Substitutions in a minibinder against a bacterial glycosyl transferase

The starting design was an 89-residue, four-helix minibinder modelled against a mostly helical patch of a bacterial glycosyl transferase.

Target: MSFQKVDIFSIPYAVVNYDSAALEIIEQAKNKTSYAVYALPVHGVVENKQNPSFAEAVKKADMIVPDGQPIRWAMNNFHKVGLKDRVYGPLLTLRVLAEANDLGLNVYVYGGATEETLEKFVAFIQNHYPNVKICGKYREDKPDDNTLTPEMVNDAGTHILLVGRGCPKQEIWVASNKGKINAVMMAVGAAFAFHAGTIKQAPKWMQKNGLEWLYRLIQEPKRLFKRYFTTNSYFIWLVIQYKLFGKK

Starting binder: SRKRELREKIKAILREVHDYLKENGPQADDPAFQKTIFDKELDAVLAAIDGWEETLSEEELESKLDALEAMYDFVVNGGSFEAFEAALN

The two are predicted to dock like this:
């Protein structure tokens, strides 16, 4: 499968929705392609302009999804691509895990600021996606030791590696491992804390079907975009520059 | 020249928008926003506009000025978001 990419503030965003992004990711995962997926909101645009290492990581990505309503709005207004929604990293992660569950794929989980966050996120996956094979887990690196190696991930037979180290660290780490890790690497740090917290909040009777309430809650930010737009000075400034200098 | 006059108007409005967003905009009290490369971007943008003397027509400069005035109205005067959005096109 292939997808269109459009430039938004020097980032080549994928013109995708949750379904099309997940299907592409799963196709790459089944082939064990070394494939980099980022979910970048406006903060990713700021990092791309200010951080040379992050900018190099952006160049190595295979798929960058529009992780915020401002990014979706910009894609539609600058390039007329007709996106109906953003592709929010935590929800993309669920959509990918649903496909991985149907296929019994091997998922490696790398990240979490604490052991507790990592364990809760893994438990969340096991509770909602019992056919996913957690082939490994590894907490975020300590300051003096970079300990998850490509060999550990590859020897586990990984199809999908979920990376949760926070922007920009996770994207830089993923980029440094392109061609070394033979799996889809998804830089989705927000998913770890978000879904770890969901386990504590969700009633037991909602665990198999409880994700719809979460999806509806997140869809409401779309209706608040005008308010977000009026409260984000840097994004306003970027949009004005786009009109004056035109990026195609 | 007319082109120079148009460029100087565009530059003046951009500086006003920049100064407003920095000092009086919705993120003016946000330390993370104040640490961005925002000031360096203004200098680069103003310098790039001088190059428009040789690359843009008077009609193109007038179109940019009209759009920028609508965007200024939204940012500084609380003007219509719909007018801001229309000015993009």
């Amino acid at each position: 499968m292939s997808f269109q990419k459009v430039d938004i503030f020097s980032i080549p965003y994928a013109v995708v929705n949750y379904d099309s992004a997940a299907l592409e990711i799963i196709e790459q995962a089944k082939n064990k392609t070394s494939y980099a997926v980022y979910a970048l909101p406006v903060h990713g645009v700021v990092e791309n302009k200010q951080n040379p290492s992050f900018a190099e990581a952006v160049k190595k990505a295979d798929m960058i999804v529009p992780d915020g309503q401002p990014i979706r709005w910009a894609m539609n207004n600058f390039h007329k691509v007709g996106l109906k929604d953003r592709v929010y990293g935590p929800l993309l992660t669920l959509r990918v895990l649903a496909e991985a569950n149907d296929l019994g794929l091997n998922v490696y989980v790398y990240g979490g600021a604490t052991e507790e966050t990592l364990e809760k996120f893994v438990a969340f996956i096991q509770n909602h996606y019992p056919n996913v094979k957690i082939c490994g887990k590894y907490r975020e690196d300590k300051p003096d030791d970079n300990t998850l190696t490509p060999e550990m991930v590859n020897d586990a037979g990984t199809h999908i590696l979920l990376v949760g180290r926070g922007c920009p660290k996770q994207e830089i780490w993923v980029a440094s491992n392109k061609g070394k890790i033979n799996a889809v690497m998804m830089a989705v740090g927000a998913a770890f804390a978000f879904h770890a917290g969901t386990i504590k909040q969700a009633p037991k009777w909602m665990q198999k079907n409880g994700l719809e309430w979460l999806y509806r809650l997140i869809q409401e930010p779309k209706r608040l975009f005008k308010r977000y737009f009026t409260t984000n000075s840097y994004f306003i400034w970027l949009v004005i520059q786009y009109k004056l200098f035109g990026k195609k | 020249s007319r082109k120079r006059e148009l460029r100087e108007k565009i530059k003046a409005i951009l500086r006003e928008v920049h100064d407003y967003l920095k000092e009086n905009g919705p993120q003016a009290d946000d330390p993370a926003f104040q640490k961005t490369i925002f000031d360096k971007e203004l200098d680069a943008v103003l310098a790039a506009i001088d190059g428009w003397e040789e690359t843009l027509s008077e009609e193109e400069l007038e179109s940019k000025l009209d759009a920028l005035e609508a965007m200024y109205d939204f940012v500084v005067n609380g003007g219509s978001f719909e007018a801001f959005e229309a000015a993009l096109n």

Binder helices 1 and 2 lay against target Y234, W237, L244 and F245. Helices 3 and 4 covered target I240 and K243, with helix 4 also reaching W73. All structures and effects described here come from modelling, and none has been checked by experiment.

The first mutant was A48->F, at a helix 2 alanine that rested against target F245. It was predicted to bind about as tightly as the start, which remained the baseline. The new ring also met F245, so extra bulk apparently added little there.

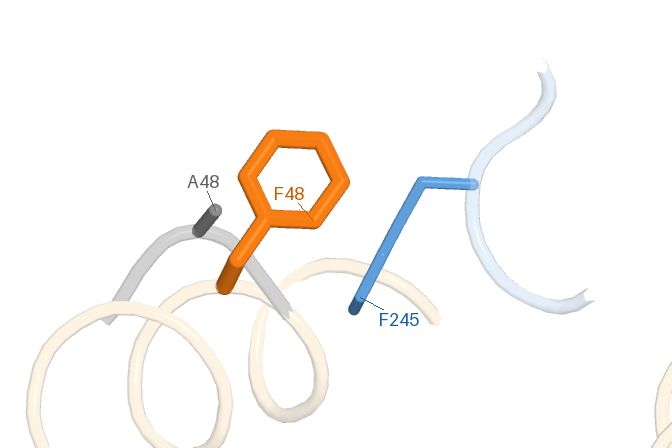
A48->F beside target F245, with the old side chain gray, the new one orange and target residues blue. Each close-up shows one of several predicted models, with close polar atoms joined by dashes; the description keeps to bonds found in a majority of the models.

N89->A replaced the binder's C-terminal asparagine, which hydrogen-bonded to target K80. The change was computed to be neutral and was not kept. Alanine only grazed target K243, suggesting that the terminal hydrogen bond was dispensable.

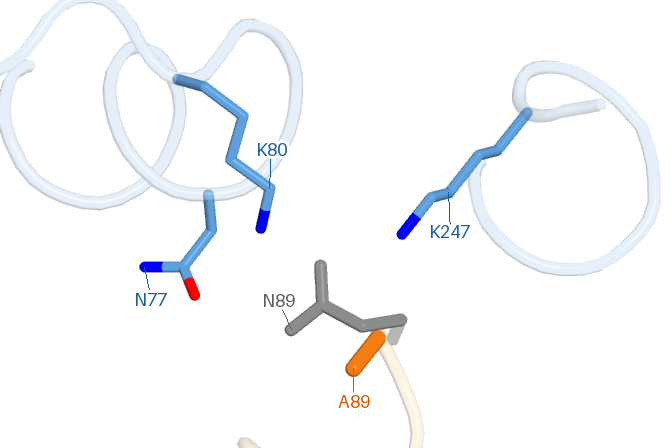
N89->A with target N77, K80 and K247.

E41->L changed a helix 2 glutamate that hydrogen-bonded to target Y234 and W237 and formed a salt bridge with target K49. This mutant was predicted to bind far more weakly. It could not be placed reliably on the target, so its contacts were unknown. Leucine cannot accept hydrogen bonds from the tyrosine hydroxyl or tryptophan NH, which probably cost the binder an anchor.

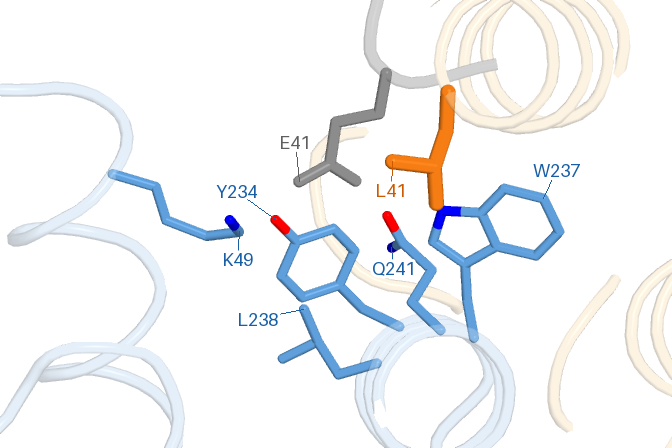
E41->L laid onto the earlier design's pose, with target K49, Y234, W237 and Q241.

I37->A shortened a helix 2 residue that just brushed target K49 and Q50. Predicted binding was essentially unchanged, and the baseline stood. Alanine made no consistent contact, and binder E41 lost its salt bridge to target K49, hinting that E41 mattered more for its hydrogen bonds.

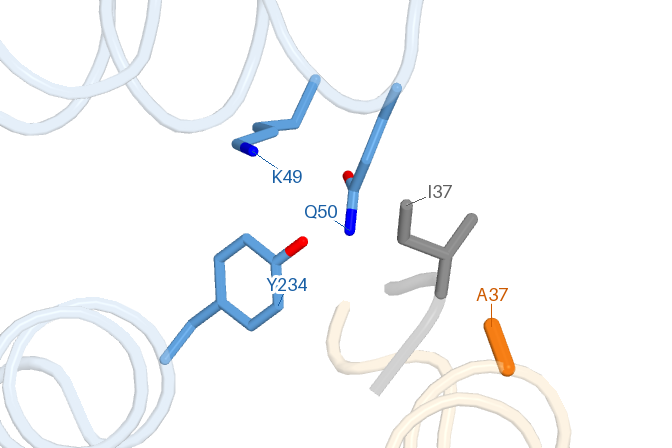
I37->A near target K49, Q50 and Y234.

P26->G altered the loop after helix 1, where proline sat against target T230 and T231. The mutant was predicted to bind more tightly and became the baseline. Glycine hardly touched the target, and binder Q27 lost its hydrogen bonds to target S233. However, binder L21 now reached target I236, and binder E85 gained a hydrogen bond to target N77. A more flexible loop may have let the helices settle better.

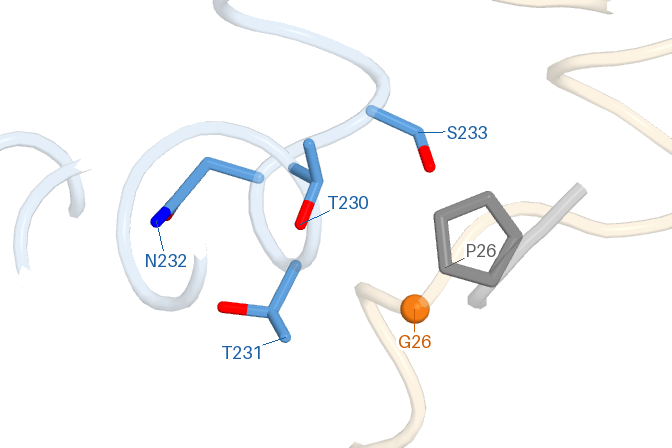
P26->G with target T230, T231, N232 and S233.

E85->L swapped out the helix 4 glutamate that lay against target W73 and hydrogen-bonded to both W73 and N77. It was computed to be strongly unfavorable. Leucine still touched W73 but made neither bond, and binder L88 lost contact with target N77 and F78. Hydrophobic contact alone seemed insufficient here.

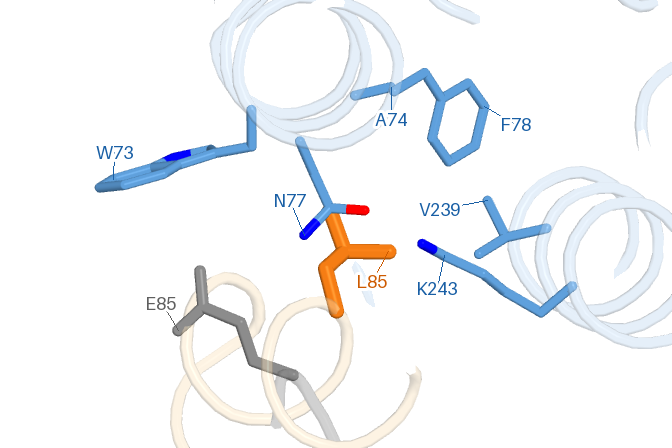
E85->L with target W73, N77 and F78.

Q27->Y changed a loop glutamine that by now only skimmed target V46, T231, S233 and Y234. The substitution was expected to help, and it joined G26 in the baseline. Tyrosine settled against target Y234, while binder V17 picked up target I240 and binder F84 picked up target W73. A broad ring probably suited the neighboring aromatic better than a flexible amide did.

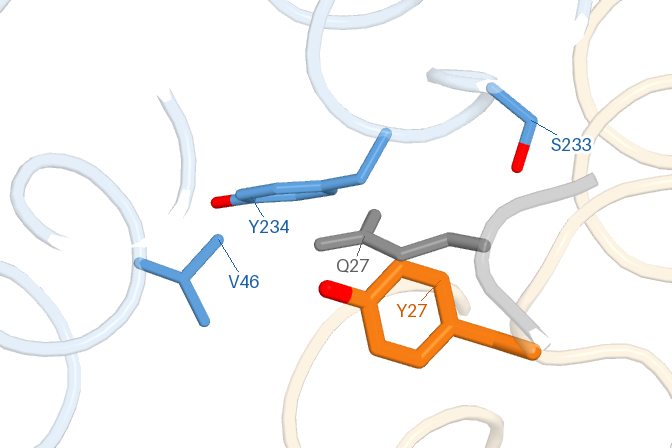
Q27->Y with target V46, S233 and Y234, the old binder laid onto the new pose.

L68->Y enlarged a helix 3 leucine in marginal contact with target I240. Binding was predicted to be much weaker. Tyrosine contacted target I240 and L244 and hydrogen-bonded to Q241, but binder L14, V17 and L21 lost their respective contacts with target L244, I240 and I236. The ring may have wedged helix 1 away from that hydrophobic surface.

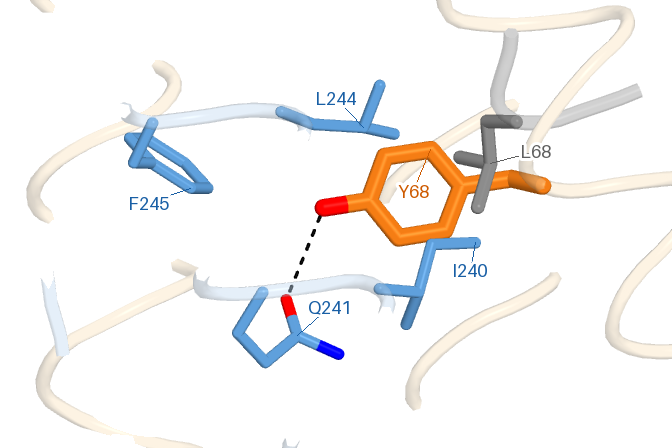
L68->Y among target I240, Q241, L244 and F245.

E85->D took one methylene from the glutamate that packed against and hydrogen-bonded to target W73 and N77. This was expected to hurt. Aspartate kept both bonds but no longer packed against N77, and binder F84 lost target I236. Since leucine had cost more, the position seemed to need polar bonding foremost, along with glutamate's reach.

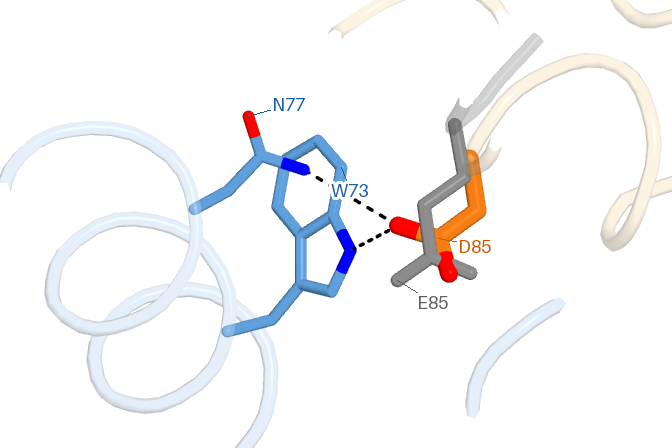
E85->D with target W73 and N77.

F84->Y added a hydroxyl to a helix 4 ring nestled against target W73, I236 and V239. The effect was computed to be highly unfavorable. Of those partners, tyrosine retained only W73, probably because a polar tip fitted poorly beside the two aliphatic side chains.

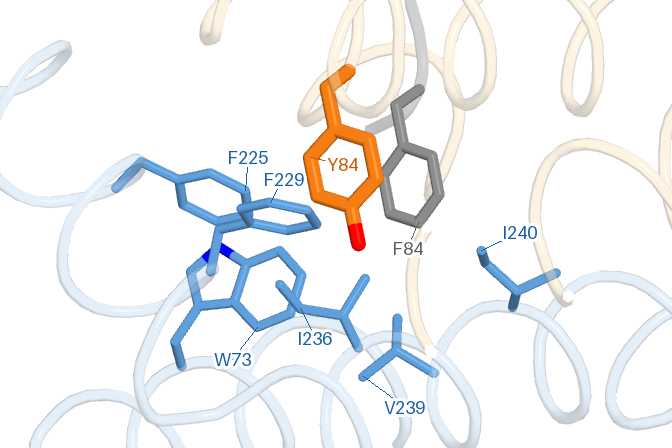
F84->Y with target W73, F229, I236 and V239.

F74->E put a charge on helix 3, replacing a phenylalanine with no consistent target contact in the baseline. The mutant was predicted to bind much more weakly. Glutamate made no consistent contact either, but binder F84 lost its packing and E85 its hydrogen bond with target W73. The phenylalanine may have supported the binder's own fold and so positioned helix 4.

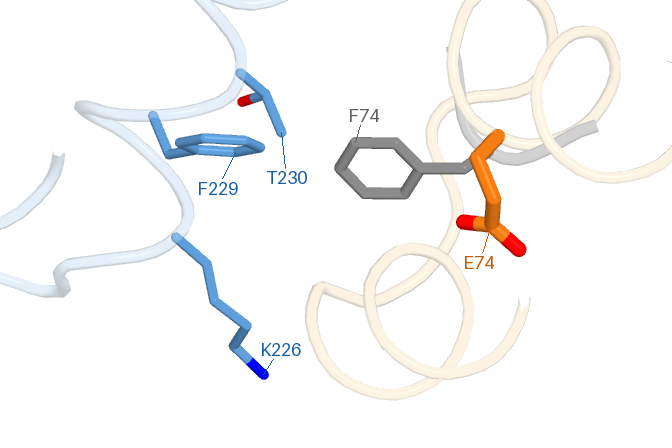
F74->E near target K226, F229 and T230.

H18->F replaced a helix 1 histidine lying against target W237. It was computed to be unfavorable. Phenylalanine met the same tryptophan, while binder V17 lost target I240 and binder F84 lost target I236. The local contacts did not explain the result.

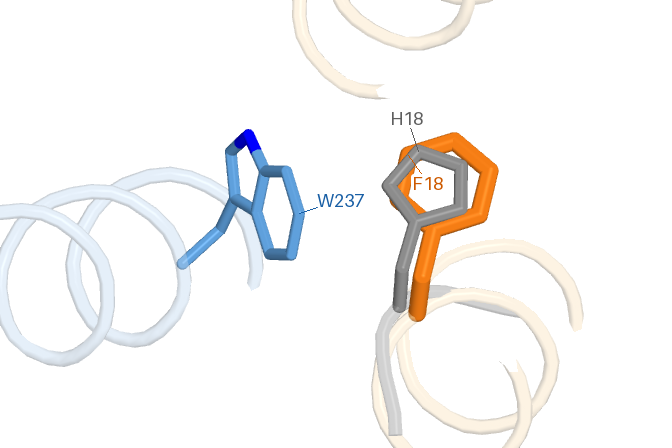
H18->F beside target W237.

L88->M changed a helix 4 leucine that touched target W73, N77, F78 and V239. No appreciable change in binding was predicted, so leucine stayed. Methionine traded N77 for target K243 and kept the other partners, suggesting room for either hydrophobic shape.

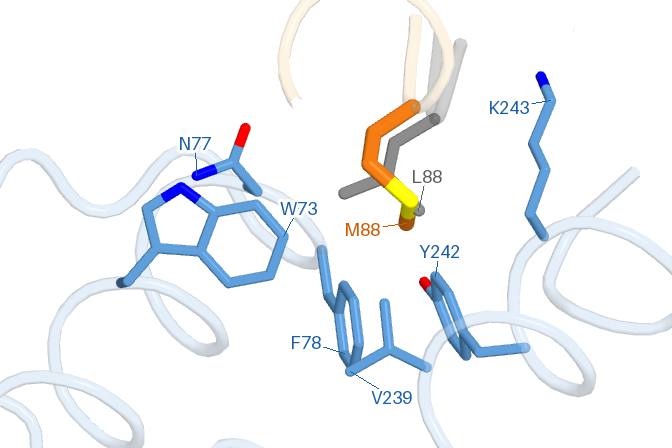
L88->M with target W73, N77, F78, V239 and K243.

F81->I removed a helix 4 ring that leaned on target W73. Weaker binding was predicted. Isoleucine touched target F225 instead, and binder F84 slipped off target I236. The shorter, branched side chain was probably a poorer match for the flat tryptophan.

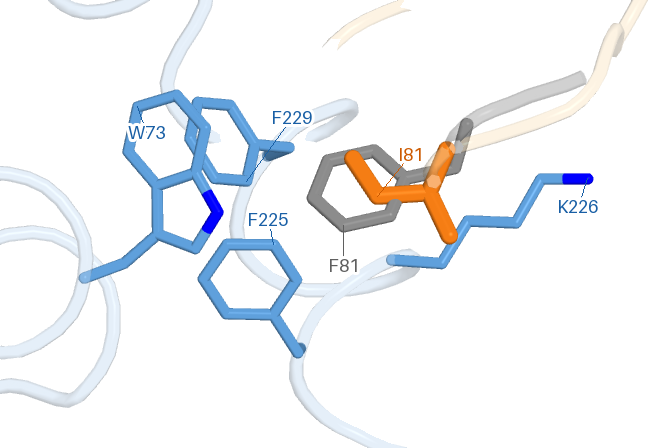
F81->I with target W73, F225 and F229.

G26->L gave a side chain to the loop glycine, which lightly touched target S233. The substitution was expected to hurt. The leucine backbone hydrogen-bonded to S233, but binder V17, L21 and F33 lost target I240, I236 and Q50, respectively. With proline also inferior to glycine, flexibility or small size appeared to matter more here than direct contact.

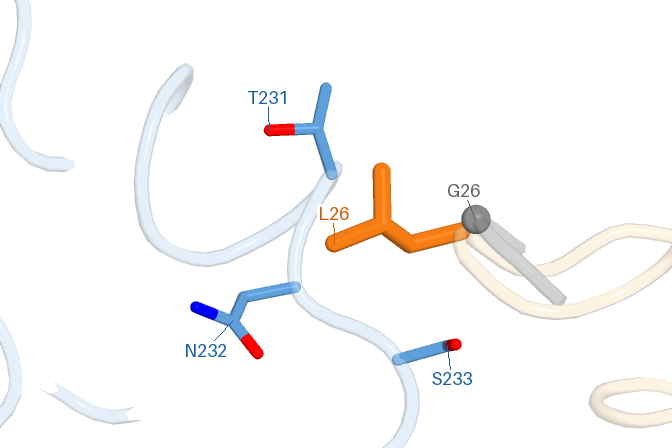
G26->L with target T231, N232 and S233.

The best design overall carried P26->G + Q27->Y. It was predicted to bind far more tightly than the start, and its interface was modelled with confidence.

Final binder: SRKRELREKIKAILREVHDYLKENGGYADDPAFQKTIFDKELDAVLAAIDGWEETLSEEELESKLDALEAMYDFVVNGGSFEAFEAALN

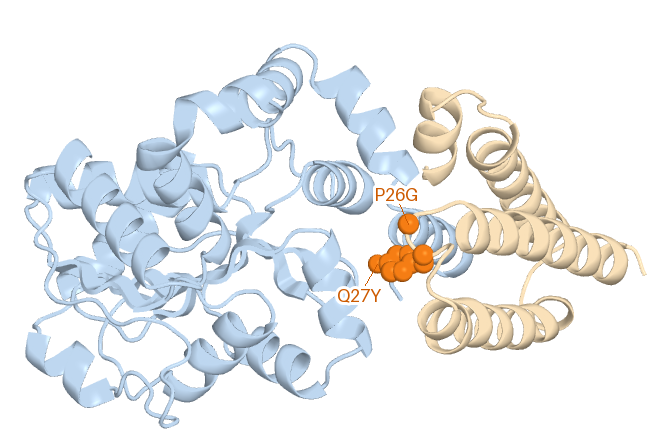
The final complex, with the target pale blue, the binder pale orange and the side chains changed from the start as orange spheres.

For this target, the predictions favored hydrophobic coverage of W237, I236, I240, L244 and F245, flanked by glutamates. Binder E41 hydrogen-bonded to target Y234, W237 and Q241, and binder E85 to target W73 and N77. Around W73, phenylalanine was preferred at binder positions 81 and 84, with leucine or methionine at 88. The binder loop did best with glycine at 26 and tyrosine at 27, against target Y234, while positions 37, 48 and 89 tolerated the changes tried.

On the binder, the predictions argued against leucine for either glutamate, a shorter acid at 85, a hydroxyl at 84, a bulky ring at 68, phenylalanine at 18 and an acid at 74. They favored preserving the broad hydrophobic fit over adding a hydrogen bond at its expense.